# Reading a nanobody interface with adenosylcobinamide kinase

The target is adenosylcobinamide kinase from Bacilli, possibly a single domain of it: MQVIIGGAYNGKRKFVKEKLLNNSSTNIHFFEGEIPTSNMFSKEEIIVIGNFEKIILQNVHLEEEFIAEEVFHLIKKLNQQAQVICICTDIGRGVVPLLKEERKLRDTCGRLYQKLFSESESVIRVWYGIPQILKGEVL

The starting binder is a nanobody (VHH) of 117 residues: QLQLVESGGGLVQAGGSLRLSCTASGSTVRMGWFRQGPGKEREFVASIRSDDGSTYYVDSVKGRFTISRDNAKNTLYLQMNSLKSEDTAVYYCAALTNRGNTLRSHWGKGTRVTVSS

Predicted complex (target, then binder):
Amino acid sequence: MQVIIGGAYNGKRKFVKEKLLNNSSTNIHFFEGEIPTSNMFSKEEIIVIGNFEKIILQNVHLEEEFIAEEVFHLIKKLNQQAQVICICTDIGRGVVPLLKEERKLRDTCGRLYQKLFSESESVIRVWYGIPQILKGEVL
Amino acid sequence: QLQLVESGGGLVQAGGSLRLSCTASGSTVRMGWFRQGPGKEREFVASIRSDDGSTYYVDSVKGRFTISRDNAKNTLYLQMNSLKSEDTAVYYCAALTNRGNTLRSHWGKGTRVTVSS
Repeated sequence: MQVIIGGAYNGKRKFVKEKLLNNSSTNIHFFEGEIPTSNMFSKEEIIVIGNFEKIILQNVHLEEEFIAEEVFHLIKKLNQQAQVICICTDIGRGVVPLLKEERKLRDTCGRLYQKLFSESESVIRVWYGIPQILKGEVL
Repeated sequence: QLQLVESGGGLVQAGGSLRLSCTASGSTVRMGWFRQGPGKEREFVASIRSDDGSTYYVDSVKGRFTISRDNAKNTLYLQMNSLKSEDTAVYYCAALTNRGNTLRSHWGKGTRVTVSS
């Protein structure tokens, strides 16, 4: 499993798409704010999942660890069936938000990302289109 | 709409035991217990995954609390042993559903547990 992290509009999706163009025989599926069922895919397929903040916001009244653990579990199940790439938006920078829901979103994303980073073989940060390897190797 | 109905709260002496129940009206992907003590934020206690029965606990209750589910009755349990005064809280049943790849959260009304010294 691989993780791509960076701020909004930092070129994460472009970086993933460009890296995947080198393998024309691979089926690639993009999902935003949803996690498909693990029974739909094979190990030759690449599943790209982004917009985790949408999933978390839909459940923001639940405890942060409860949401983060279930999202992580669904990603792990999917990664047993296919090759998973997670696109994570870094929202933990700057001043602490005043709204409770925004603070819970920030905290829940942080908990989820720690689990994803620990499970992943590769973590790449993209900063305005420039990749930085944080864990493992490129690809 | 998924409905969650808790029961089994009450007054118990420190060191005692209590069993909470929660009945769900439909299918879930995960169920759990949360609690809110006096003047505190709601916190996670334990959860159980519907597909494989995997359990998770907050560190403060490990070895004392046991979460389980009766699939035939669609009922979640929390067995609480060796109760301490810090376990005093309103205990909430919660569930996640995943219809159409959309995770949705559901909450019960809560059941009160008071642990006396």

The site on the target is largely helical. It offers hydrophobic side chains such as Ile55, Phe66 and Leu74, alongside polar and charged ones such as Asn59, Glu69, Glu70, His73 and Lys77. Loops contribute Glu34 to Thr37 and His61 to Glu63.

Every structure and outcome here is a computational prediction, and none comes from an experiment. Each trial makes one substitution in the best design so far. Numbering runs sequentially along each chain and follows no antibody scheme.

## The binder's CDR3 and CDR2 loops

Trial 1 changes leucine 96 to isoleucine, near the start of CDR3, and the variant shows reduced predicted binding. Isoleucine moves the side-chain branch closer to the backbone. Neither the starting design nor the variant is placed reliably on the target, so contacts cannot explain the decline. Leu96 stays.

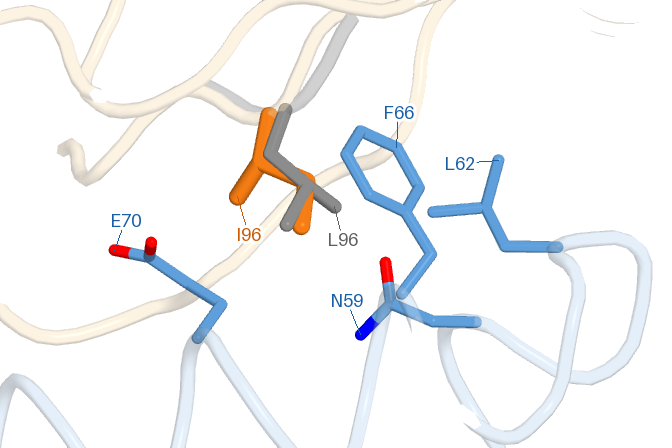
Leucine 96 to isoleucine, with the old side chain in gray, the new one in orange, and target residues Asn59, Leu62, Phe66 and Glu70 in blue. Dashes in these pictures mark polar contacts in a single prediction; only those that persist from model to model count as bonds in the text.

In trial 2, asparagine 101 to tyrosine, the binder is predicted to hold the target more loosely. A small amide in CDR3 becomes a large aromatic ring, but the binding geometry is uncertain with either, which leaves the cause open. Asn101 stays.

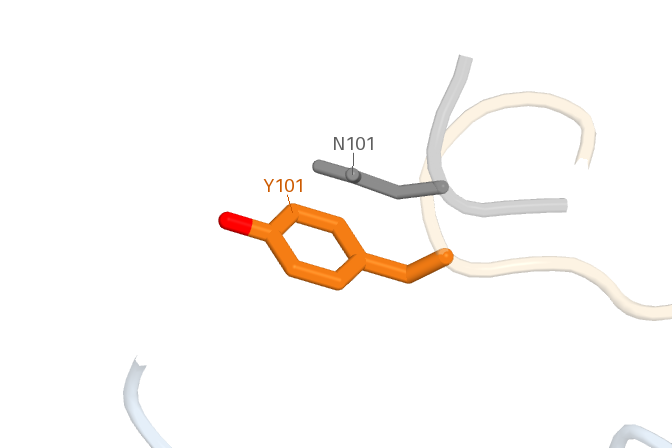
Asparagine 101 to tyrosine, with the old binder laid onto the new pose and no target residue near enough to draw.

Trial 3, aspartate 51 to valine, brings a decline in predicted affinity from the starting design. CDR2 trades a negative charge for a hydrophobic group, again with no dependable contacts to compare. Asp51 stays.

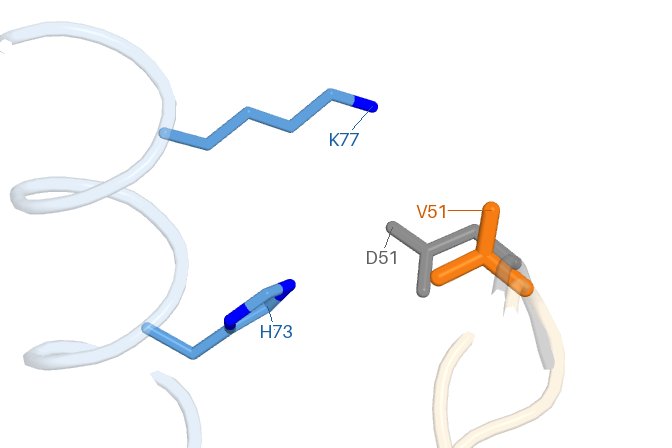
Aspartate 51 to valine, shown with target His73 and Lys77.

With leucine 103 to glutamine in trial 4, predicted binding is essentially unaffected, and the starting design stands. Neither version has a settled placement, so the tie says little about what this CDR3 position needs in a formed interface.

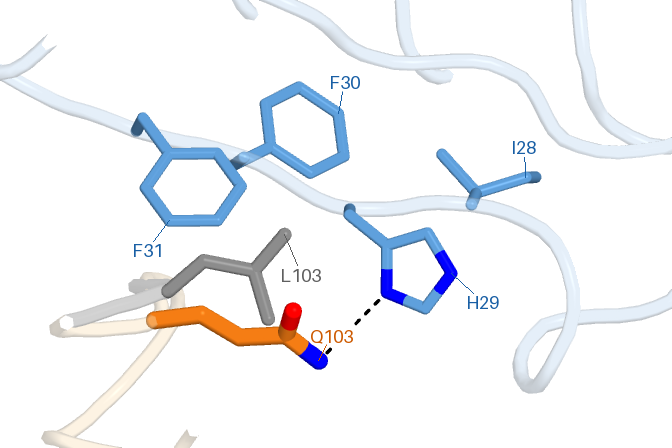
Leucine 103 to glutamine, with the old binder laid onto the new pose and target Ile28, His29, Phe30 and Phe31 drawn.

Trial 5 changes asparagine 98 to phenylalanine, and the variant shows greatly improved predicted binding. Where Asn98 has no contacts that can be trusted, Phe98 rests against target Ile35, Thr37 and Leu74 in a well-defined complex.

The ring reaches both a target loop and a helix. A reasonable inference is that it buries nonpolar surface between them, which a small polar amide does poorly, and so anchors CDR3. Phe98 is carried forward in the best design so far.

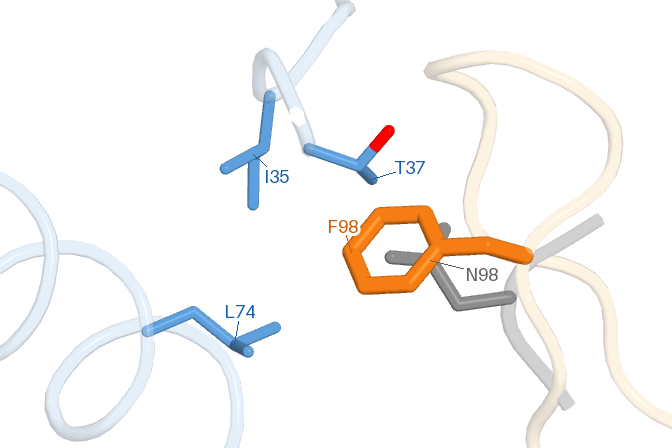
Asparagine 98 to phenylalanine, shown with target Ile35, Thr37 and Leu74.

## CDR2 and the charged face of the helix

In trial 6, arginine 49 to asparagine, the binder is predicted to hold the target far more loosely. Arg49 forms salt bridges with target Glu69 and Glu70 and lies against His73, whereas the variant has no reliable placement. Asparagine is short and neutral, so it probably lacks the reach and charge that these glutamates favor. Arg49 stays.

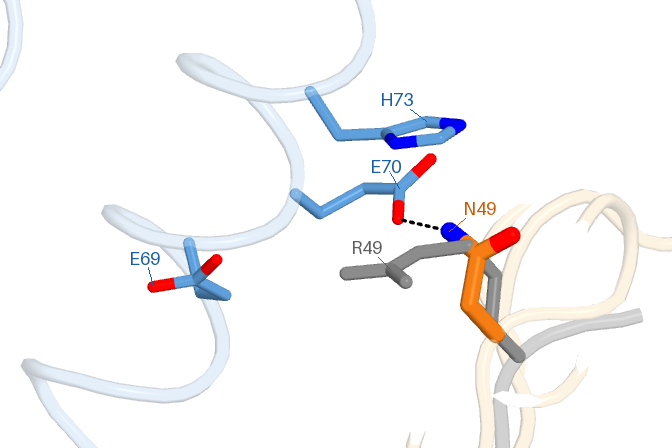
Arginine 49 to asparagine, shown with target Glu69, Glu70 and His73.

Trial 7, aspartate 51 to tyrosine, brings a steep decline in predicted affinity. Asp51 touches and hydrogen bonds to target His73, and forms a salt bridge with Lys77. With tyrosine the complex becomes uncertain. Either the lost charge or the added bulk could be responsible, and this substitution cannot separate them. Asp51 stays.

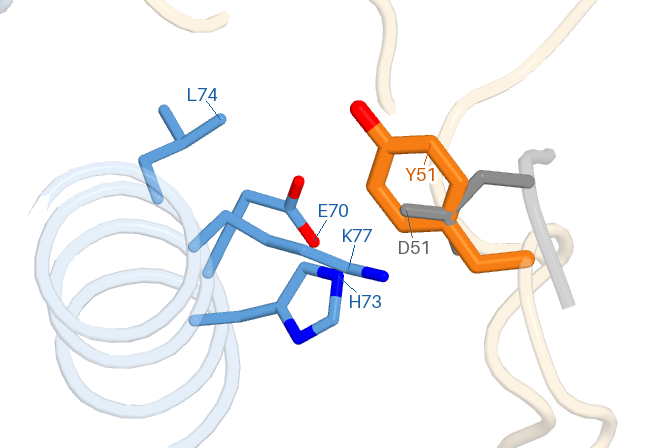
Aspartate 51 to tyrosine, shown with target Glu70, His73, Leu74 and Lys77.

With aspartate 51 to threonine in trial 8, predicted binding also suffers badly. Threonine is close to aspartate in size and can hydrogen bond, yet the binder again loses its defined position. Bulk alone now looks a weaker explanation than the missing charge opposite target Lys77. The substitution is dropped.

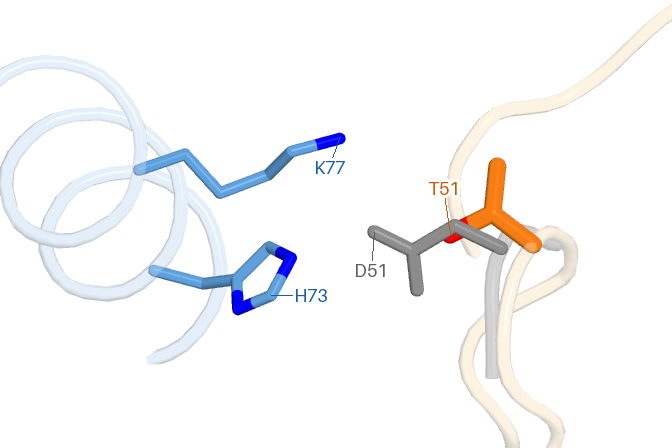
Aspartate 51 to threonine, shown with target His73 and Lys77.

## Around the target's helices and flanking loops

Trial 9 changes serine 105 to tyrosine, and the variant shows sharply reduced predicted binding. Ser105, late in CDR3, hydrogen bonds to target Asn59 through its backbone and side chain, and fits against Asn59 and Leu62. The variant has no dependable pose. A large ring may prevent the close approach that these hydrogen bonds require. Ser105 stays.

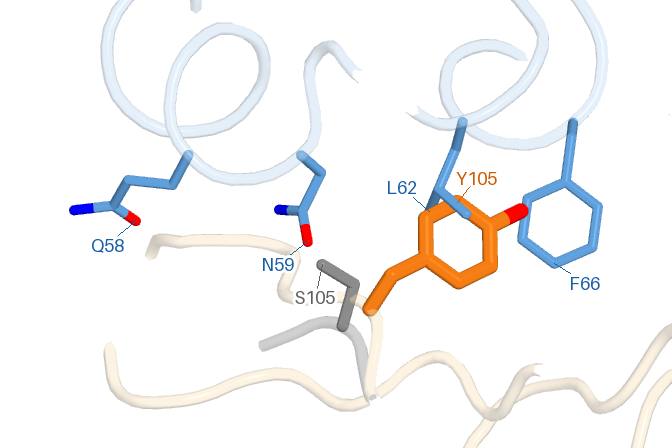
Serine 105 to tyrosine, with the variant laid onto the earlier design's pose beside target Gln58, Asn59, Leu62 and Phe66.

In trial 10, arginine 49 to lysine, the binder is expected to bind far more weakly. Lysine keeps the positive charge that suits target Glu69 and Glu70, but no clear complex emerges. Charge alone therefore seems insufficient. Arginine is longer, and its flat guanidinium group can spread hydrogen bonds across neighboring carboxylates while lying against target His73, which lysine's compact amine does less well. Arg49 stays.

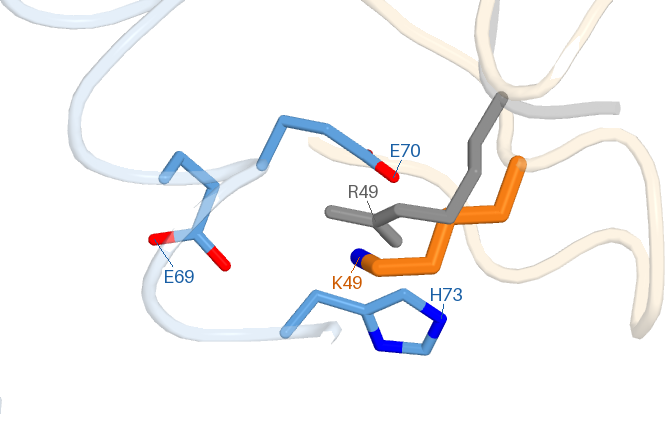
Arginine 49 to lysine, shown with target Glu69, Glu70 and His73.

Trial 11, asparagine 101 to serine, brings a large drop in predicted affinity. Asn101 lies along target Glu34, Ile35 and Pro36, pairs its backbone with that of Ile35, and hydrogen bonds to the backbone and side chain of Thr37. The serine variant cannot be placed with confidence.

Serine could in principle keep the backbone pairing, but it is probably too short to replace the amide at target Thr37. Tyrosine also does worse in trial 2, although in a poorly defined complex, which is consistent with a preference for asparagine's particular size and polarity. Asn101 stays.

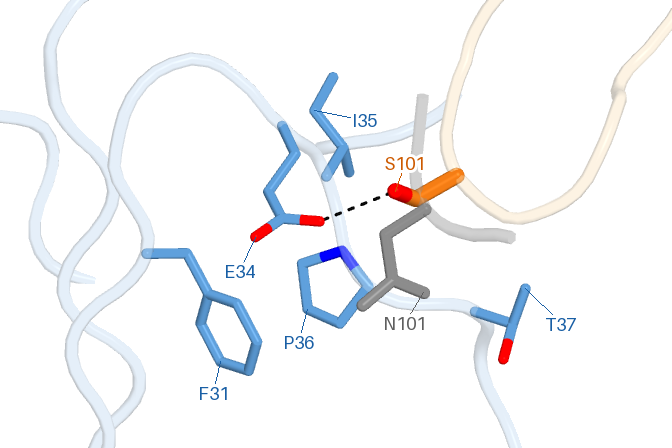
Asparagine 101 to serine, shown with target Phe31, Glu34, Ile35, Pro36 and Thr37.

With serine 47 to phenylalanine in trial 12, predicted binding suffers heavily. Ser47, at the foot of CDR2, sits against target Phe66. Aromatic rings often pack well together, but this variant has no settled position on the target. The likely reason is that a space suited to serine has no room for a ring. Ser47 stays.

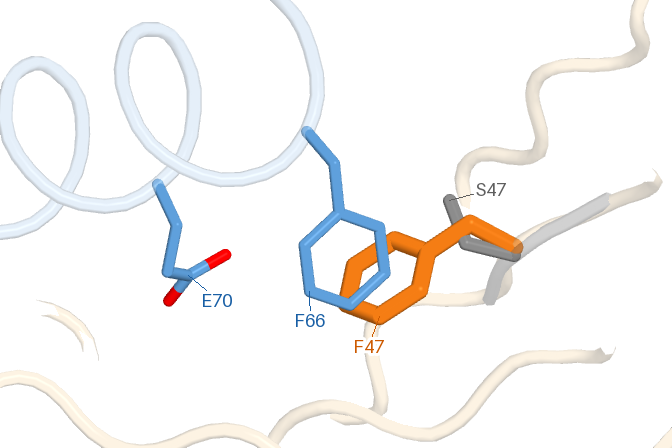
Serine 47 to phenylalanine, with the variant laid onto the earlier design's pose beside target Phe66 and Glu70.

Trial 13 changes aspartate 51 to serine, and the variant shows much weaker predicted binding. Aspartate's contacts with target His73 and Lys77 give way to an uncertain complex, even though serine is unlikely to crowd anything. Valine, tyrosine, threonine and serine differ widely in size and polarity, but all are neutral and all do worse, which points to a need for the carboxylate. Asp51 stays.

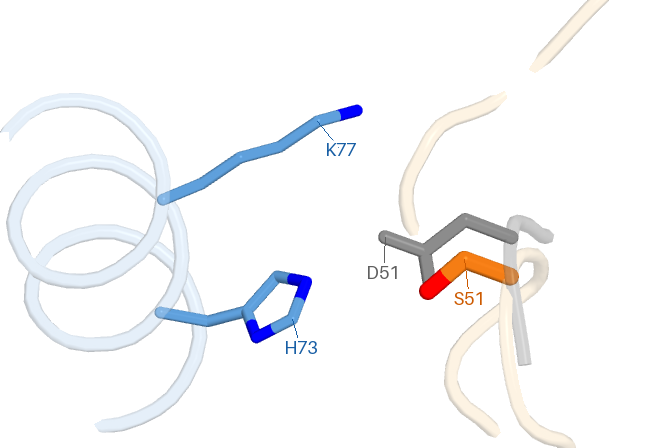
Aspartate 51 to serine, shown with target His73 and Lys77.

In trial 14, leucine 103 to threonine, the modelled binder holds the target much more loosely. Leu103 nestles against target Ile55 while its backbone hydrogen bonds to Asn59, and the variant has no trustworthy placement. Shorter and more polar, threonine probably covers this hydrophobic patch poorly. Polar glutamine makes little difference in trial 4, but that design has no defined interface to lose, so the cost of replacing leucine may depend on the rest of the binder. Leu103 stays.

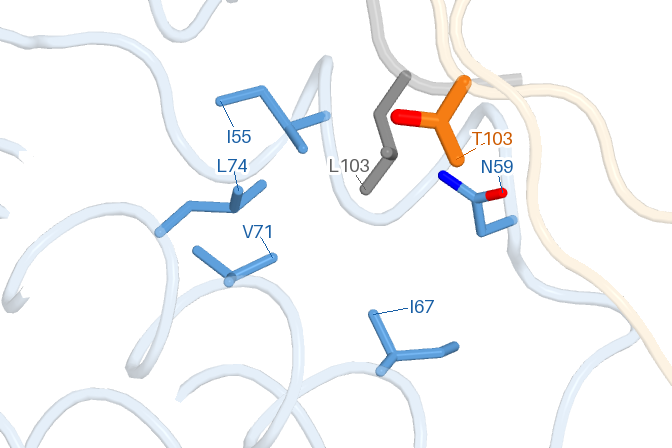
Leucine 103 to threonine, shown with target Ile55, Asn59, Ile67, Val71 and Leu74.

## CDR1 and the surface around target Phe66

Trial 15, arginine 30 to alanine, brings a large improvement in predicted affinity over the best design so far. Arg30 forms a salt bridge with target Glu70, hydrogen bonds to the backbone of Phe66, and presses against both residues. Ala30 keeps the packing and gives up the polar bonds.

Other contacts shift too. Binder Val29 moves from target Glu70 to Leu74, a better chemical match. Binder Phe44 loses contact with target Phe66, and binder Leu96 with target Leu62.

One interpretation is that the small side chain lets CDR1 settle better against the helix, while binder Arg49 still supplies a partner for target Glu70. A salt bridge need not repay the cost of stripping water from a long, charged side chain and holding it still. Ala30 is carried forward with Phe98.

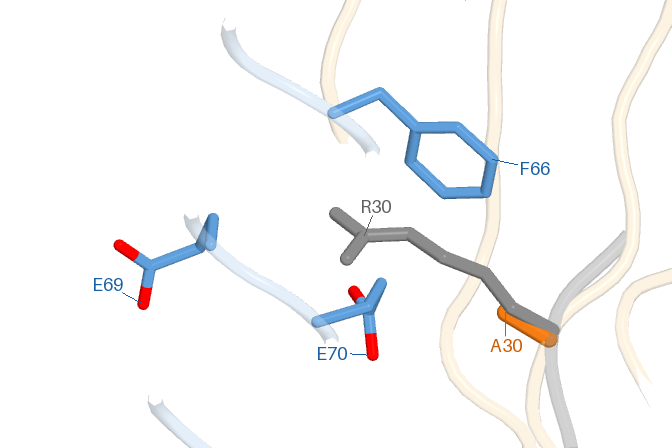
Arginine 30 to alanine, shown with target Phe66, Glu69 and Glu70.

## CDR3 at the edge of the interface

With arginine 104 to tryptophan in trial 16, predicted binding suffers severely. Arg104 only grazes target Gln58 and Asn59, yet the variant has no reliable pose. Such slight contacts do not explain the loss, although a bulky indole might crowd the target or alter the shape of CDR3. Arg104 stays.

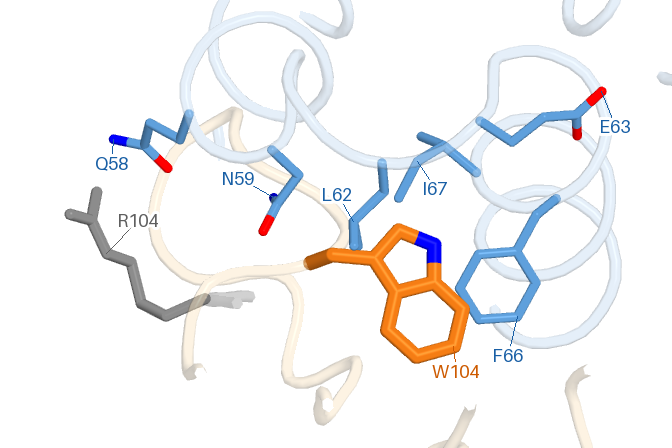
Arginine 104 to tryptophan, with the variant laid onto the earlier design's pose beside target Gln58, Asn59, Leu62, Glu63, Phe66 and Ile67.

Trial 17 changes threonine 97 to tyrosine, and the variant shows improved predicted binding. Neither residue touches the target consistently, so direct contacts do not account for the gain. Tyrosine might steady the loop that presents the neighboring Phe98, but that is conjecture. Tyr97 is kept.

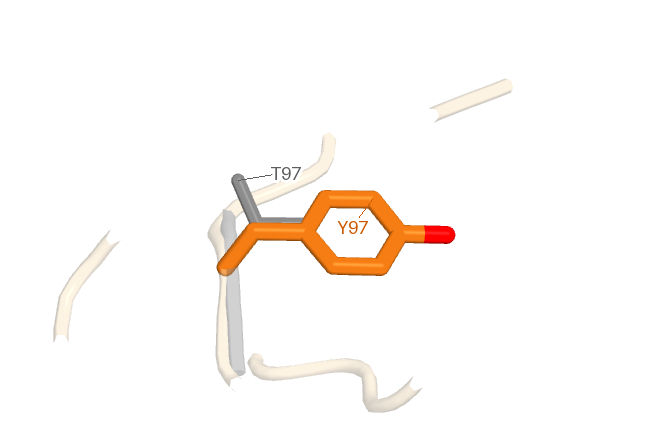
Threonine 97 to tyrosine, with no target residue near enough to draw.

## The whole interface

The best design overall comes from trial 17 and combines asparagine 98 to phenylalanine, arginine 30 to alanine and threonine 97 to tyrosine. It is predicted to bind far better than the starting design, and its interface is modelled with confidence.

Its sequence is: QLQLVESGGGLVQAGGSLRLSCTASGSTVAMGWFRQGPGKEREFVASIRSDDGSTYYVDSVKGRFTISRDNAKNTLYLQMNSLKSEDTAVYYCAALYFRGNTLRSHWGKGTRVTVSS

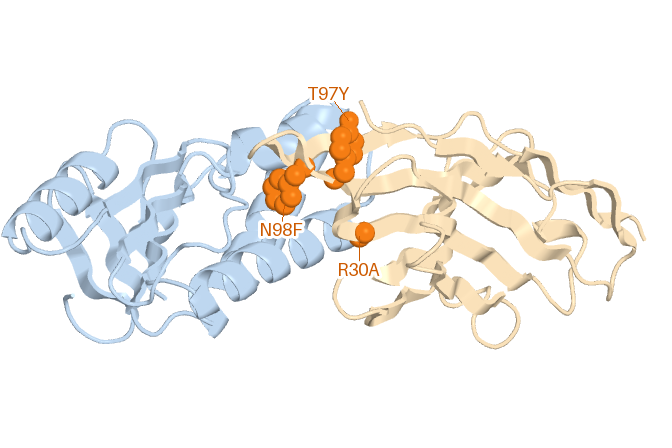
The whole final complex, with the target in pale blue, the binder in pale orange, and the side chains that differ from the start as orange spheres.

Several framework residues also meet the target in this model. Binder Phe34 touches target Leu62 and Glu63, binder Phe44 touches Glu63, and binder Trp107 lies against His61 and Leu62. Binder Glu41 forms a salt bridge with target Lys100. No trial tests how much these contacts matter.

For this target, the predictions favor a CDR3 that combines hydrophobic packing with closely fitted hydrogen bonds. Phenylalanine at binder position 98 spans target Ile35, Thr37 and Leu74, and leucine at 103 covers target Ile55 and Leu74. Asparagine at 101 follows the target loop around Thr37, and a small serine at 105 meets target Asn59 and His61. Tyrosine at 97 is favored for reasons the contacts leave unexplained.

Along the helix, the predictions favor arginine at binder position 49 opposite target Glu69 and Glu70, and aspartate at 51 opposite target His73 and Lys77. Small side chains suit positions 30 and 47, beside target Phe66. The predictions argue against neutral residues at 49 or 51, even lysine at 49, shorter side chains at 101 or 103, arginine at 30, and large aromatic rings at 47, 104 or 105.